The target is ribonuclease HII, a bacterial enzyme.

Target sequence: MNIPENLITETALWQSGMRHICGVDEAGRGPLAGPVVAAAVIFEPQFWIEGVTDSKKLTETKRELFFQKILDGSLAYGVGIVSAAEIDRINIRQATLKAMQTAVAALNIAPEYVLIDGNDAPELAFPHETLVKGDSRSFTIAAASIIAKVTRDRMLLALDRDFPAYGFAQHKGYGTAKHIAAIRQFGPCPEHRRSFLGKILFIQIITFFGTHVCVPYPLLMPACKVRTCANRNQQSCFSPLH

Starting binder, 77 residues: DSEEEMERIAEELIELREQYLESYDEDHAKNKKIFERVIEILEGFDPSGFSEEDIEEFEELLEEAKEFYEEQYEENQ

Predicted complex (target, then binder):
Amino acid sequence: MNIPENLITETALWQSGMRHICGVDEAGRGPLAGPVVAAAVIFEPQFWIEGVTDSKKLTETKRELFFQKILDGSLAYGVGIVSAAEIDRINIRQATLKAMQTAVAALNIAPEYVLIDGNDAPELAFPHETLVKGDSRSFTIAAASIIAKVTRDRMLLALDRDFPAYGFAQHKGYGTAKHIAAIRQFGPCPEHRRSFLGKILFIQIITFFGTHVCVPYPLLMPACKVRTCANRNQQSCFSPLH
Amino acid sequence: DSEEEMERIAEELIELREQYLESYDEDHAKNKKIFERVIEILEGFDPSGFSEEDIEEFEELLEEAKEFYEEQYEENQ
Repeated sequence: MNIPENLITETALWQSGMRHICGVDEAGRGPLAGPVVAAAVIFEPQFWIEGVTDSKKLTETKRELFFQKILDGSLAYGVGIVSAAEIDRINIRQATLKAMQTAVAALNIAPEYVLIDGNDAPELAFPHETLVKGDSRSFTIAAASIIAKVTRDRMLLALDRDFPAYGFAQHKGYGTAKHIAAIRQFGPCPEHRRSFLGKILFIQIITFFGTHVCVPYPLLMPACKVRTCANRNQQSCFSPLH
Repeated sequence: DSEEEMERIAEELIELREQYLESYDEDHAKNKKIFERVIEILEGFDPSGFSEEDIEEFEELLEEAKEFYEEQYEENQ
């Protein structure tokens, strides 16, 4: 069997004499509701699970299967969770870094090196590096991405039971049309990230003015109220939201 | 005239939104200034030329913007 493509980084670290390589990833930076969740995981050198990749490329059934295999096969794992209320206090960037620190701190084995998905890293007491698209390039980061995603998804299913009006079981807190409509109709619930509602407010304000004027495409709201635009020589009014 | 003012406002709000999307997750002080400018634009706009329904919508949007600002930047230090 050849070395899997997503073990190249880990293999180089093992060959340098390091054993306990930790992968870190988060889930839930973008949603309008619920926590951000980070996970940290360590495996034995040369351990891997075929098919483990970016959690977003896996079906829900495969993510749950791999979640169990990852937990069973890991030497250690940790989870860090930062609530919507804390995200509002310190912002999503700091909340994500805090979740990653908490996940690493929860490990019962000290990592010798930490691989972190993305381009931003928390302060850690251990040698570390970031890998852009690391969940596609590192088995260990991909495993962390699955732990974070499954953990967060289960929390959003629980949230759906507590607040059934918003559709959390389906959209996991992301800003779908259904989710936004529910926020407008019922107001935010306690688990909404109130600081994120500024995005929705901006769209509402720009749409009001866009209803009464047609401006060049790059400057318009994603959803155009066509009465104004139909009376002008314009290519388009708005881009879609998101 | 009033259509030119509306276009200028829409263009500035779009620019402010782009700044906000770049900073919203890490620069609280910048976000505060962006929303101060949004409120200033709304408070300076005279909606009296619109229908009663549009005036009500505008006033609700202005109140929502002020409530959001107070919640995010005056109570959540």

Every structure, contact, gain and loss described here is a computational estimate, not a laboratory measurement.

## Step 1: E7L/E26Q

The parent here is the starting binder, and the mutations are E7L in helix 1 and E26Q in the loop after it. Their combined predicted effect is strongly negative, so the parent stays unchanged. In the parent, Glu7 lies against the target's Val213 and Val215, while Glu26 makes only slight contact with the target's Arg93. With Leu7 and Gln26 in place, the complex is no longer predicted with confidence, which leaves no new contacts to read. Losing a negative charge beside Arg93 may contribute, but a leucine near two valines looks reasonable on paper, and the pair cannot be separated.

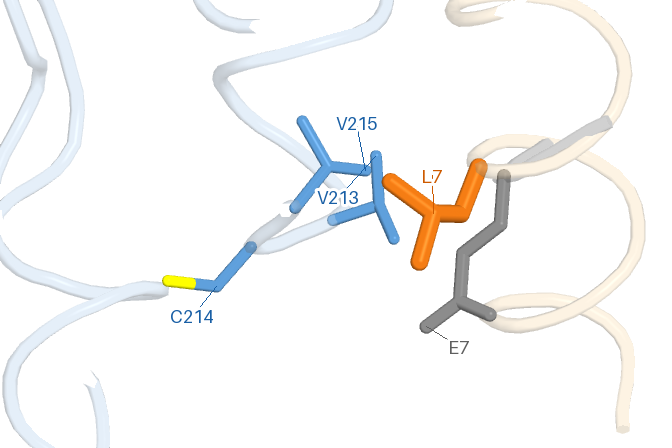
E7L, with the old side chain in gray, the new one in orange and the target's Val213, Cys214 and Val215 in blue; the variant is laid onto the earlier design's pose. In every panel, a dashed line is a polar contact in that particular model; the text follows the consensus of the predictions, so the two can differ.

## Step 2: F45W

This mutation swaps one aromatic residue for a larger one in the loop between helices 2 and 3. The predicted effect is neutral, and the parent is kept. Phe45 rests on the target's Phe209; Trp45 keeps that contact and also reaches the target's Phe208. Nearby, the binder's Phe58 picks up Phe209, but Asp54 loses its hydrogen bond to the target's His212. A plausible reading is that the extra aromatic contact and the lost polar one roughly cancel.

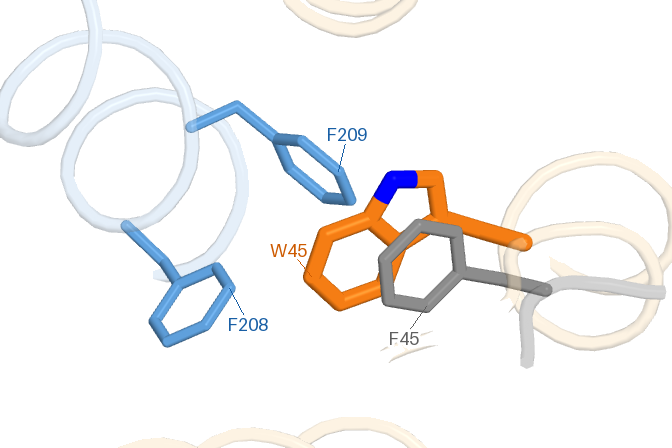
F45W beside the target's Phe208 and Phe209.

## Step 3: F35W/L61N

One mutation enlarges an aromatic residue in helix 2, and the other replaces a greasy residue in helix 3 with a polar one. Together their predicted effect is positive, and F35W/L61N becomes the new parent. Phe35 touches the target's Gly198 and Phe202; Trp35 holds both and adds Leu201 and Ile205. Leu61 sits against Gln204, Ile205 and Phe208, whereas Asn61 hydrogen-bonds to Gln204 and still touches Ile205.

Elsewhere, the binder's Tyr24 trades its hydrogen bond to Lys199 for bonds to the backbone of Ser195 and Phe196. Arg17 gains Ile203, Leu13 loses Ile205, and Phe68 loses Ser195. The larger indole probably suits this mostly hydrophobic patch, but this step alone cannot divide the gain between the two mutations.

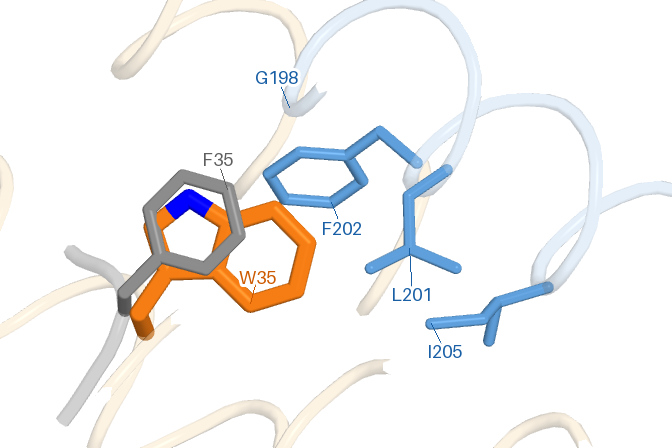
F35W beside the target's Gly198, Leu201, Phe202 and Ile205.

## Step 4: W35Q

Here the new tryptophan in helix 2 is replaced by glutamine, with Asn61 left in place. The predicted effect is strongly negative, and the parent keeps Trp35. That tryptophan covers the target's Gly198, Leu201, Phe202 and Ile205. With Gln35 the model loses confidence in how the two proteins fit together, so no replacement contacts can be listed. Because this is a single mutation, the loss belongs to position 35. The likely reason is that a smaller, polar side chain is a poor substitute for a broad aromatic one against greasy neighbors.

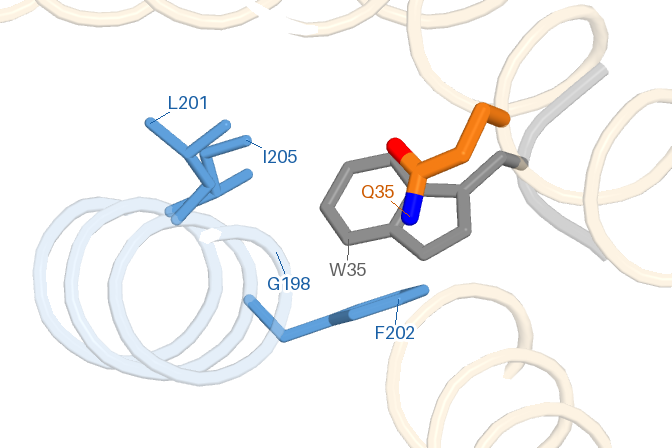
W35Q beside the target's Gly198, Leu201, Phe202 and Ile205.

## Step 5: Y24S/F58L

Two aromatic residues shrink at once, Tyr24 near the end of helix 1 and Phe58 in helix 3. The predicted effect is neutral, and neither mutation is carried forward. Tyr24 lies on the target's Phe196 and Lys199 and hydrogen-bonds to the backbone of Ser195 and Phe196; Ser24 has no lasting contact with the target. Phe58 touches Phe208 and Phe209, and Leu58 keeps only Phe208.

The binder's Phe50 also loses Phe208. In return, Glu26 forms a hydrogen bond to the target's Gln94, and Phe68 regains Ser195. These gains may offset some of the loss, but the contacts do not really explain why so much can go at so little predicted cost.

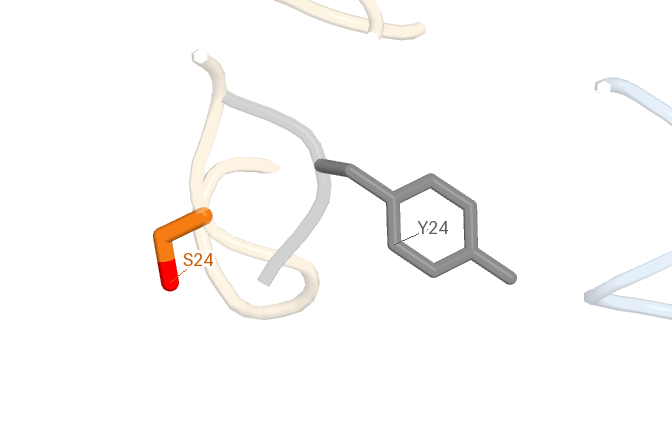
Y24S, with the old binder laid onto the new pose; no target residue lies close enough to be drawn.

## Step 6: E57L/Q72D

Both mutations are in helix 3: one removes a negative charge and the other adds one. The predicted effect is strongly negative, and the parent stands. Glu57 lies against the target's Phe208, and Gln72 against Ser195. Once both are changed, the predicted arrangement is too uncertain to supply contacts for either new residue. The old contacts do not explain the result: leucine would seem at home beside Phe208, and aspartate would not be out of place near the target's Arg194. Which mutation does the harm remains open.

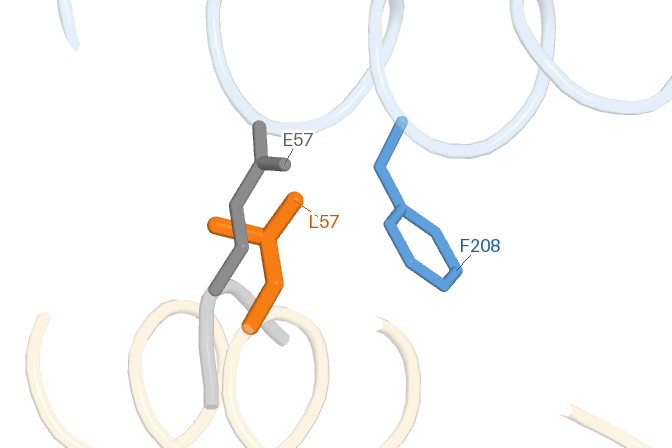
E57L beside the target's Phe208.

## Step 7: Y24E/F68Q

Two aromatic residues, in helices 1 and 3, give way to an acid and an amide. The predicted effect is strongly negative, so both aromatics stay in the parent. Tyr24 is in contact with Phe196 and Lys199 and bonds to the backbone of Ser195 and Phe196, while Phe68 covers the target's Gly198 and Leu201. The double mutant has no reliably predicted complex. Replacing two rings with polar chains probably weakens the hydrophobic contact, though the step does not show which replacement matters more.

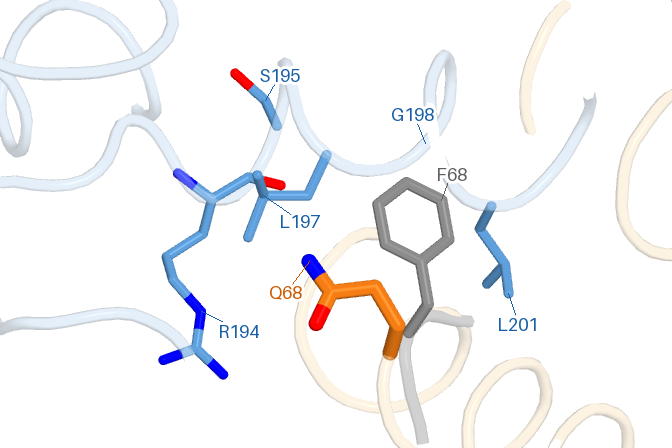
F68Q beside the target's Arg194, Ser195, Leu197, Gly198 and Leu201, with the variant laid onto the earlier design's pose.

## Step 8: Y24F

This mutation removes only the hydroxyl group of Tyr24 and leaves the ring. The predicted effect is positive, and Y24F joins F35W/L61N in the new parent. Tyr24 had hydrogen bonds to the backbone of Ser195 and Phe196, as well as contact with Phe196 and Lys199. Phe24 gives up the hydrogen bonds but lies against Ser195, Phe196 and Lys199. One inference is that the ring's contacts count for more here than the hydroxyl's bonds, perhaps because a polar group is costly to bury.

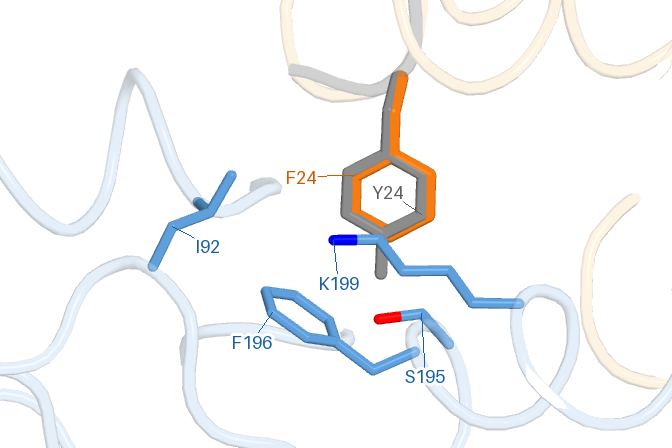
Y24F beside the target's Ile92, Ser195, Phe196 and Lys199, with the old binder laid onto the new pose.

## Step 9: R17Y/Q72M

Arg17 in helix 1 becomes an uncharged aromatic, and Gln72 in helix 3 becomes a more hydrophobic methionine. The predicted effect is neutral; the parent retains Arg17 and Gln72. Tyr17 touches the same three target residues as Arg17: Phe202, Ile203 and Ile206. Met72 keeps Ser195 and adds Arg194.

Farther away, the backbones of the binder's Asp25 and the target's Arg93 form a hydrogen bond, and His28 reaches Asn91, while Ile14 loses Ile206. The preserved contacts at position 17 fit the lack of change, since the arginine's charge has no acidic partner there.

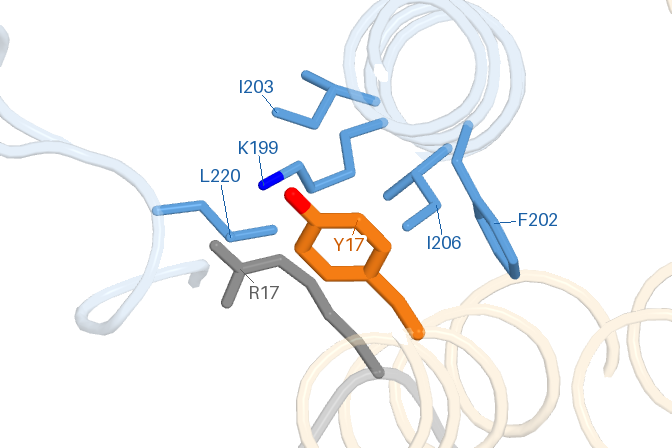
R17Y beside the target's Lys199, Phe202, Ile203, Ile206 and Leu220.

## Step 10: L16W/L42Q

Leu16 in helix 1 grows into tryptophan, and Leu42 in helix 2 becomes polar glutamine. For the pair, the predicted effect is close to zero, and the parent is unchanged. Both Leu16 and Trp16 contact the target's Phe202, so the added bulk brings no new target residue into reach. Leu42 touches Ile205 and Phe209, but Gln42 holds only Ile205. The binder's Asn61 also loses Ile205. A benefit from the larger ring could be hiding a cost from the glutamine, but only separate tests would tell.

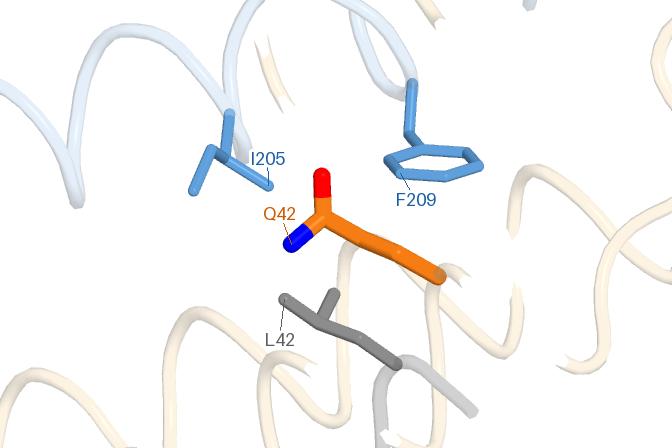
L42Q beside the target's Ile205 and Phe209.

## Step 11: F68L

This is a single change in helix 3, from an aromatic to a smaller hydrophobic residue. The predicted effect is negative, and Phe68 remains in the parent. The phenylalanine sits against the target's Ser195, Gly198 and Leu201. Leu68 makes only light contact with Leu197, Gly198 and Leu201, and the binder as a whole settles into a shifted position. Hydrophobic character alone therefore seems insufficient at this position; the size and flat shape of the ring probably help fill the space.

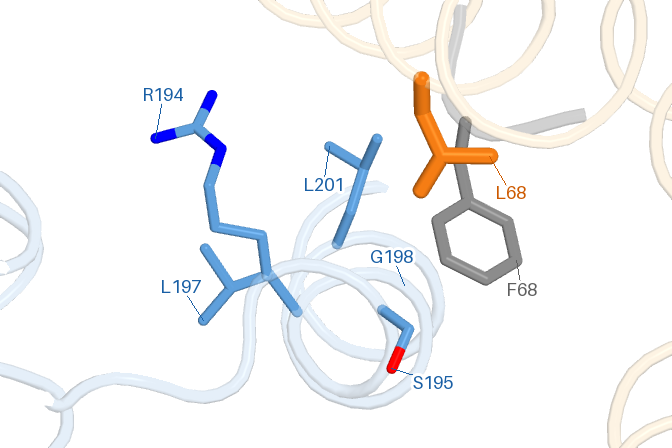
F68L beside the target's Arg194, Ser195, Leu197, Gly198 and Leu201.

## Step 12: N61F

The asparagine introduced earlier in helix 3 is replaced by phenylalanine. The predicted effect is neutral, so Asn61 stays. It hydrogen-bonds to the target's Gln204 and touches Ile205. Phe61 loses that bond but spreads over Leu201, Gln204, Ile205 and Phe208.

The binder's Asp54 gains Phe208, and Asp25 forms a backbone-to-backbone hydrogen bond with Arg93. Against this, Glu64 loses its hydrogen bond to Gln204, and Phe68 loses Leu201. Greater hydrophobic contact appears to be balanced by fewer polar contacts, which suggests that position 61 can work in either style.

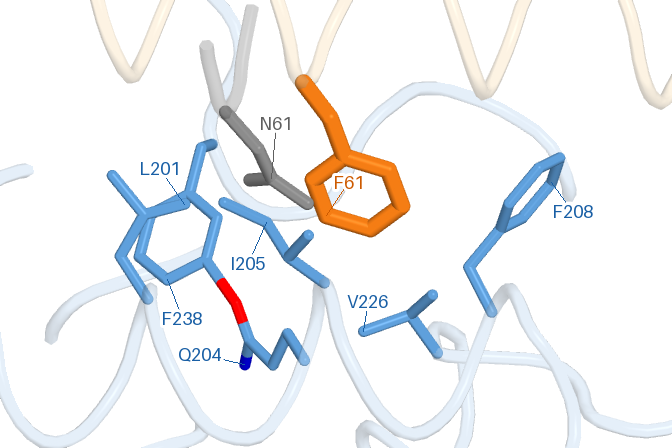
N61F beside the target's Leu201, Gln204, Ile205, Phe208, Val226 and Phe238.

## Step 13: E26D

In the loop after helix 1, one acid replaces another that is longer by a single carbon. The predicted effect is positive, and E26D is carried forward with F35W, L61N and Y24F. Glu26 touches the target's Arg93 without forming a salt bridge. Asp26 keeps the contact and adds the salt bridge, and the neighboring Asp25 gains a backbone-to-backbone hydrogen bond with the same arginine. The charge is the same before and after, so the shorter side chain probably places it better.

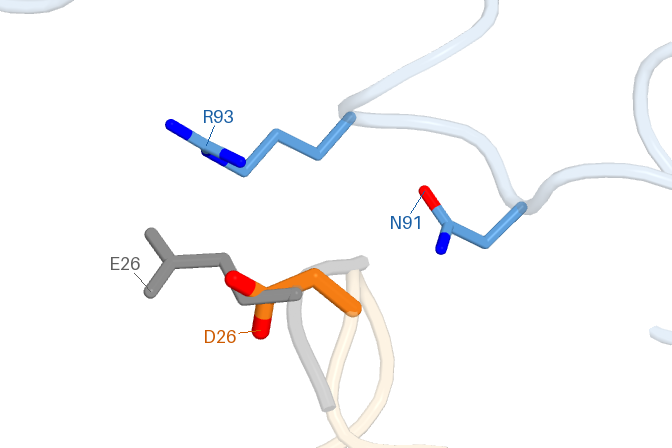
E26D beside the target's Asn91 and Arg93.

## Step 14: F45W

The loop mutation from Step 2 is tried again, now on a parent that carries four changes. The predicted effect is again neutral, and Phe45 stays. As before, the phenylalanine contacts the target's Phe209, and the tryptophan extends to Phe208 as well. This time no other contact is seen to change. The extra reach apparently adds little, perhaps because Phe208 is already covered by the binder's helix 3.

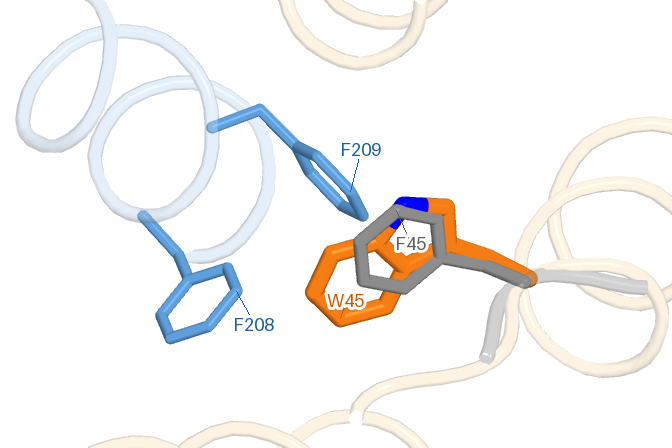
F45W beside the target's Phe208 and Phe209, on the later parent.

## Step 15: V38L/F45I

Val38 in helix 2 gains a carbon, and Phe45 in the following loop loses its ring. The predicted effect is strongly negative, and the parent keeps both original residues. Locally, little seems wrong: Leu38 keeps the target's Phe202 and adds Ile205, and Ile45 still touches Phe209.

The losses appear in helix 1, where Met6 gives up His212, Glu7 gives up Val213 and Ile14 gives up Ile206. Asp54 gains Phe208. Losing the aromatic ring at position 45 may matter, but the contacts do not account for so large a drop, and the two mutations are not tested apart.

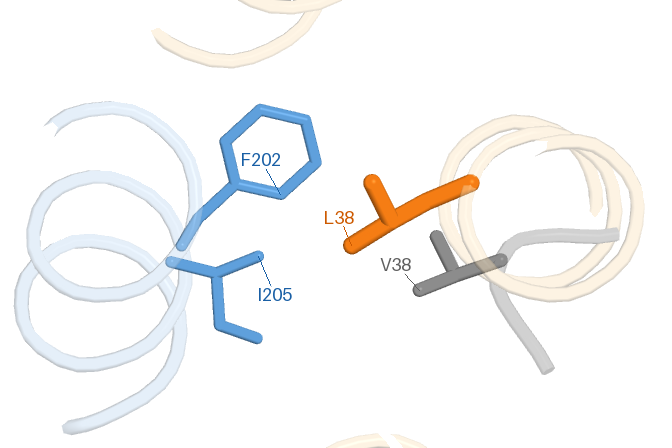
V38L beside the target's Phe202 and Ile205.

## Step 16: F24L

Phe24 in helix 1 is replaced by leucine, with nothing else changed. The predicted effect is strongly negative, and the parent keeps its phenylalanine. Phe24 lies against the target's Ser195, Phe196 and Lys199, but Leu24 retains only Lys199. The binder's Phe68 also lets go of Ser195. The smaller side chain, without a ring, probably cannot cover the same area. The neutral result for Y24S/F58L in Step 5 fits this poorly, although that pair was tested on an earlier parent.

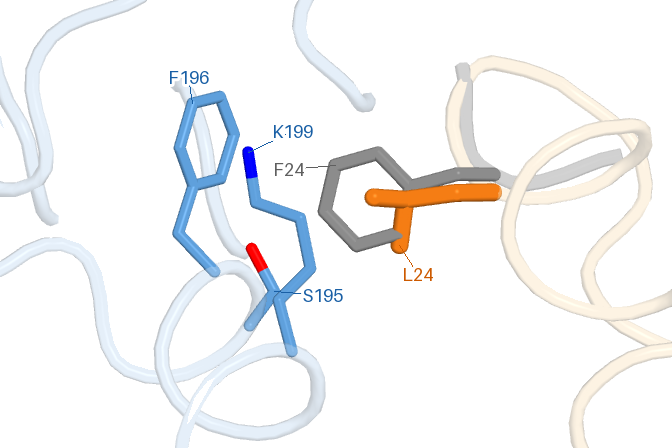
F24L beside the target's Ser195, Phe196 and Lys199.

## Step 17: D26Y

Asp26 in the loop becomes a large, uncharged aromatic residue. The predicted effect is negative, and Asp26 is kept. The aspartate has both contact and a salt bridge with the target's Arg93; Tyr26 still touches the arginine but cannot form the salt bridge. Asp54, in helix 3, also loses its hydrogen bond to His212. The missing negative charge is the simplest explanation, since contact with Arg93 survives.

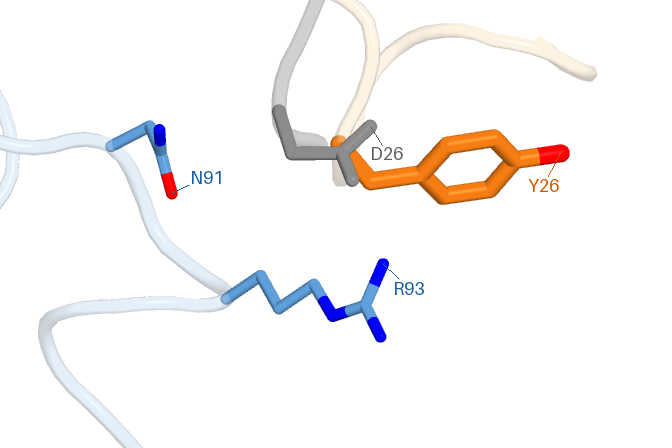
D26Y beside the target's Asn91 and Arg93.

## Step 18: A10P

This mutation puts a proline into helix 1. The predicted effect is neutral, and the parent keeps Ala10. The alanine makes slight contact with the target's Phe209 and Val215, and Pro10 has only a faint touch on Phe209. Met6 loses Phe209 and His212, and Glu7 loses Val213. Proline usually fits poorly inside a helix, so a penalty would be unsurprising, and the contacts do not show why none appears.

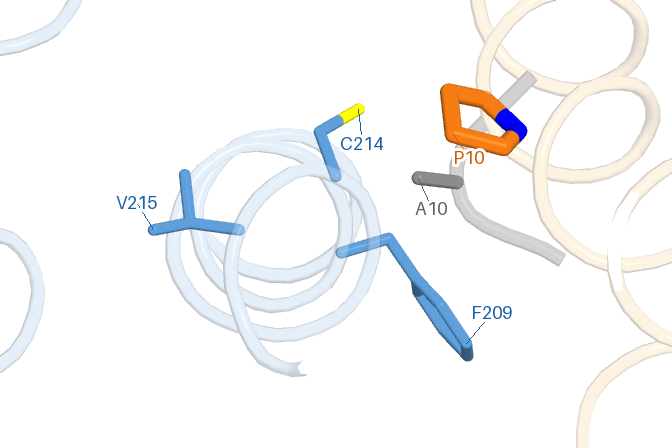
A10P beside the target's Phe209, Cys214 and Val215.

## The final design

The best design is the parent left after Step 18. It carries Y24F, E26D, F35W and L61N, and its predicted improvement over the starting binder is large.

Final binder sequence: DSEEEMERIAEELIELREQYLESFDDDHAKNKKIWERVIEILEGFDPSGFSEEDIEEFEENLEEAKEFYEEQYEENQ

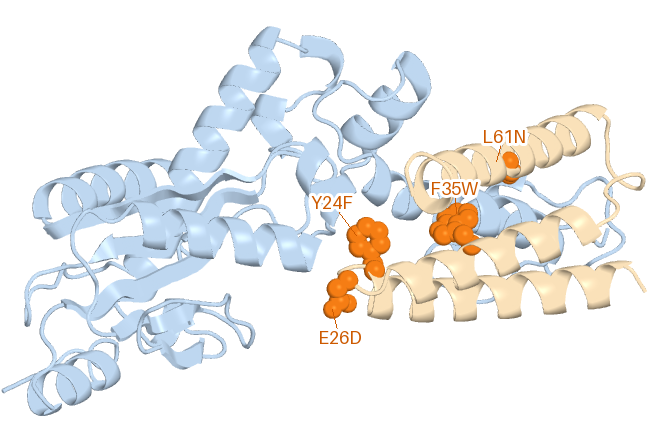
The whole final complex, with the target in pale blue, the binder in pale orange and the side chains that differ from the start as orange spheres.

## What this target wants from a binder

The predictions favor a binder that lays aromatic and other hydrophobic side chains along the target's greasy helical surface, around Gly198, Leu201, Phe202, Ile205, Phe208 and Phe209, with acids placed at the basic residues on its edge.

Position 35 carries much of the interface and favors a large aromatic. Tryptophan arrives as part of a favorable pair, and replacing it with glutamine is strongly unfavorable. Position 68 favors phenylalanine over leucine. Position 24 favors phenylalanine over tyrosine and especially over leucine, although the neutral pair containing serine leaves some doubt about how essential the ring is.

Position 26 wants a short acid facing Arg93: aspartate is favored over both glutamate and tyrosine. Asp25 and Glu71 form similar salt bridges with Arg29 and Arg194. They are sensible to keep, though neither was tested.

Other positions are more forgiving. Asparagine and phenylalanine are predicted to perform alike at position 61, as do phenylalanine and tryptophan at position 45. Isoleucine at 45 appears only in a strongly unfavorable pair, so it remains suspect rather than excluded.

The main things to avoid are polar replacements at position 35, loss of the ring at position 68 and loss of the acid at position 26. Replacing Glu7 or Glu57 with leucine also calls for caution, since each appears in a strongly unfavorable pair, but neither has been shown to be the cause.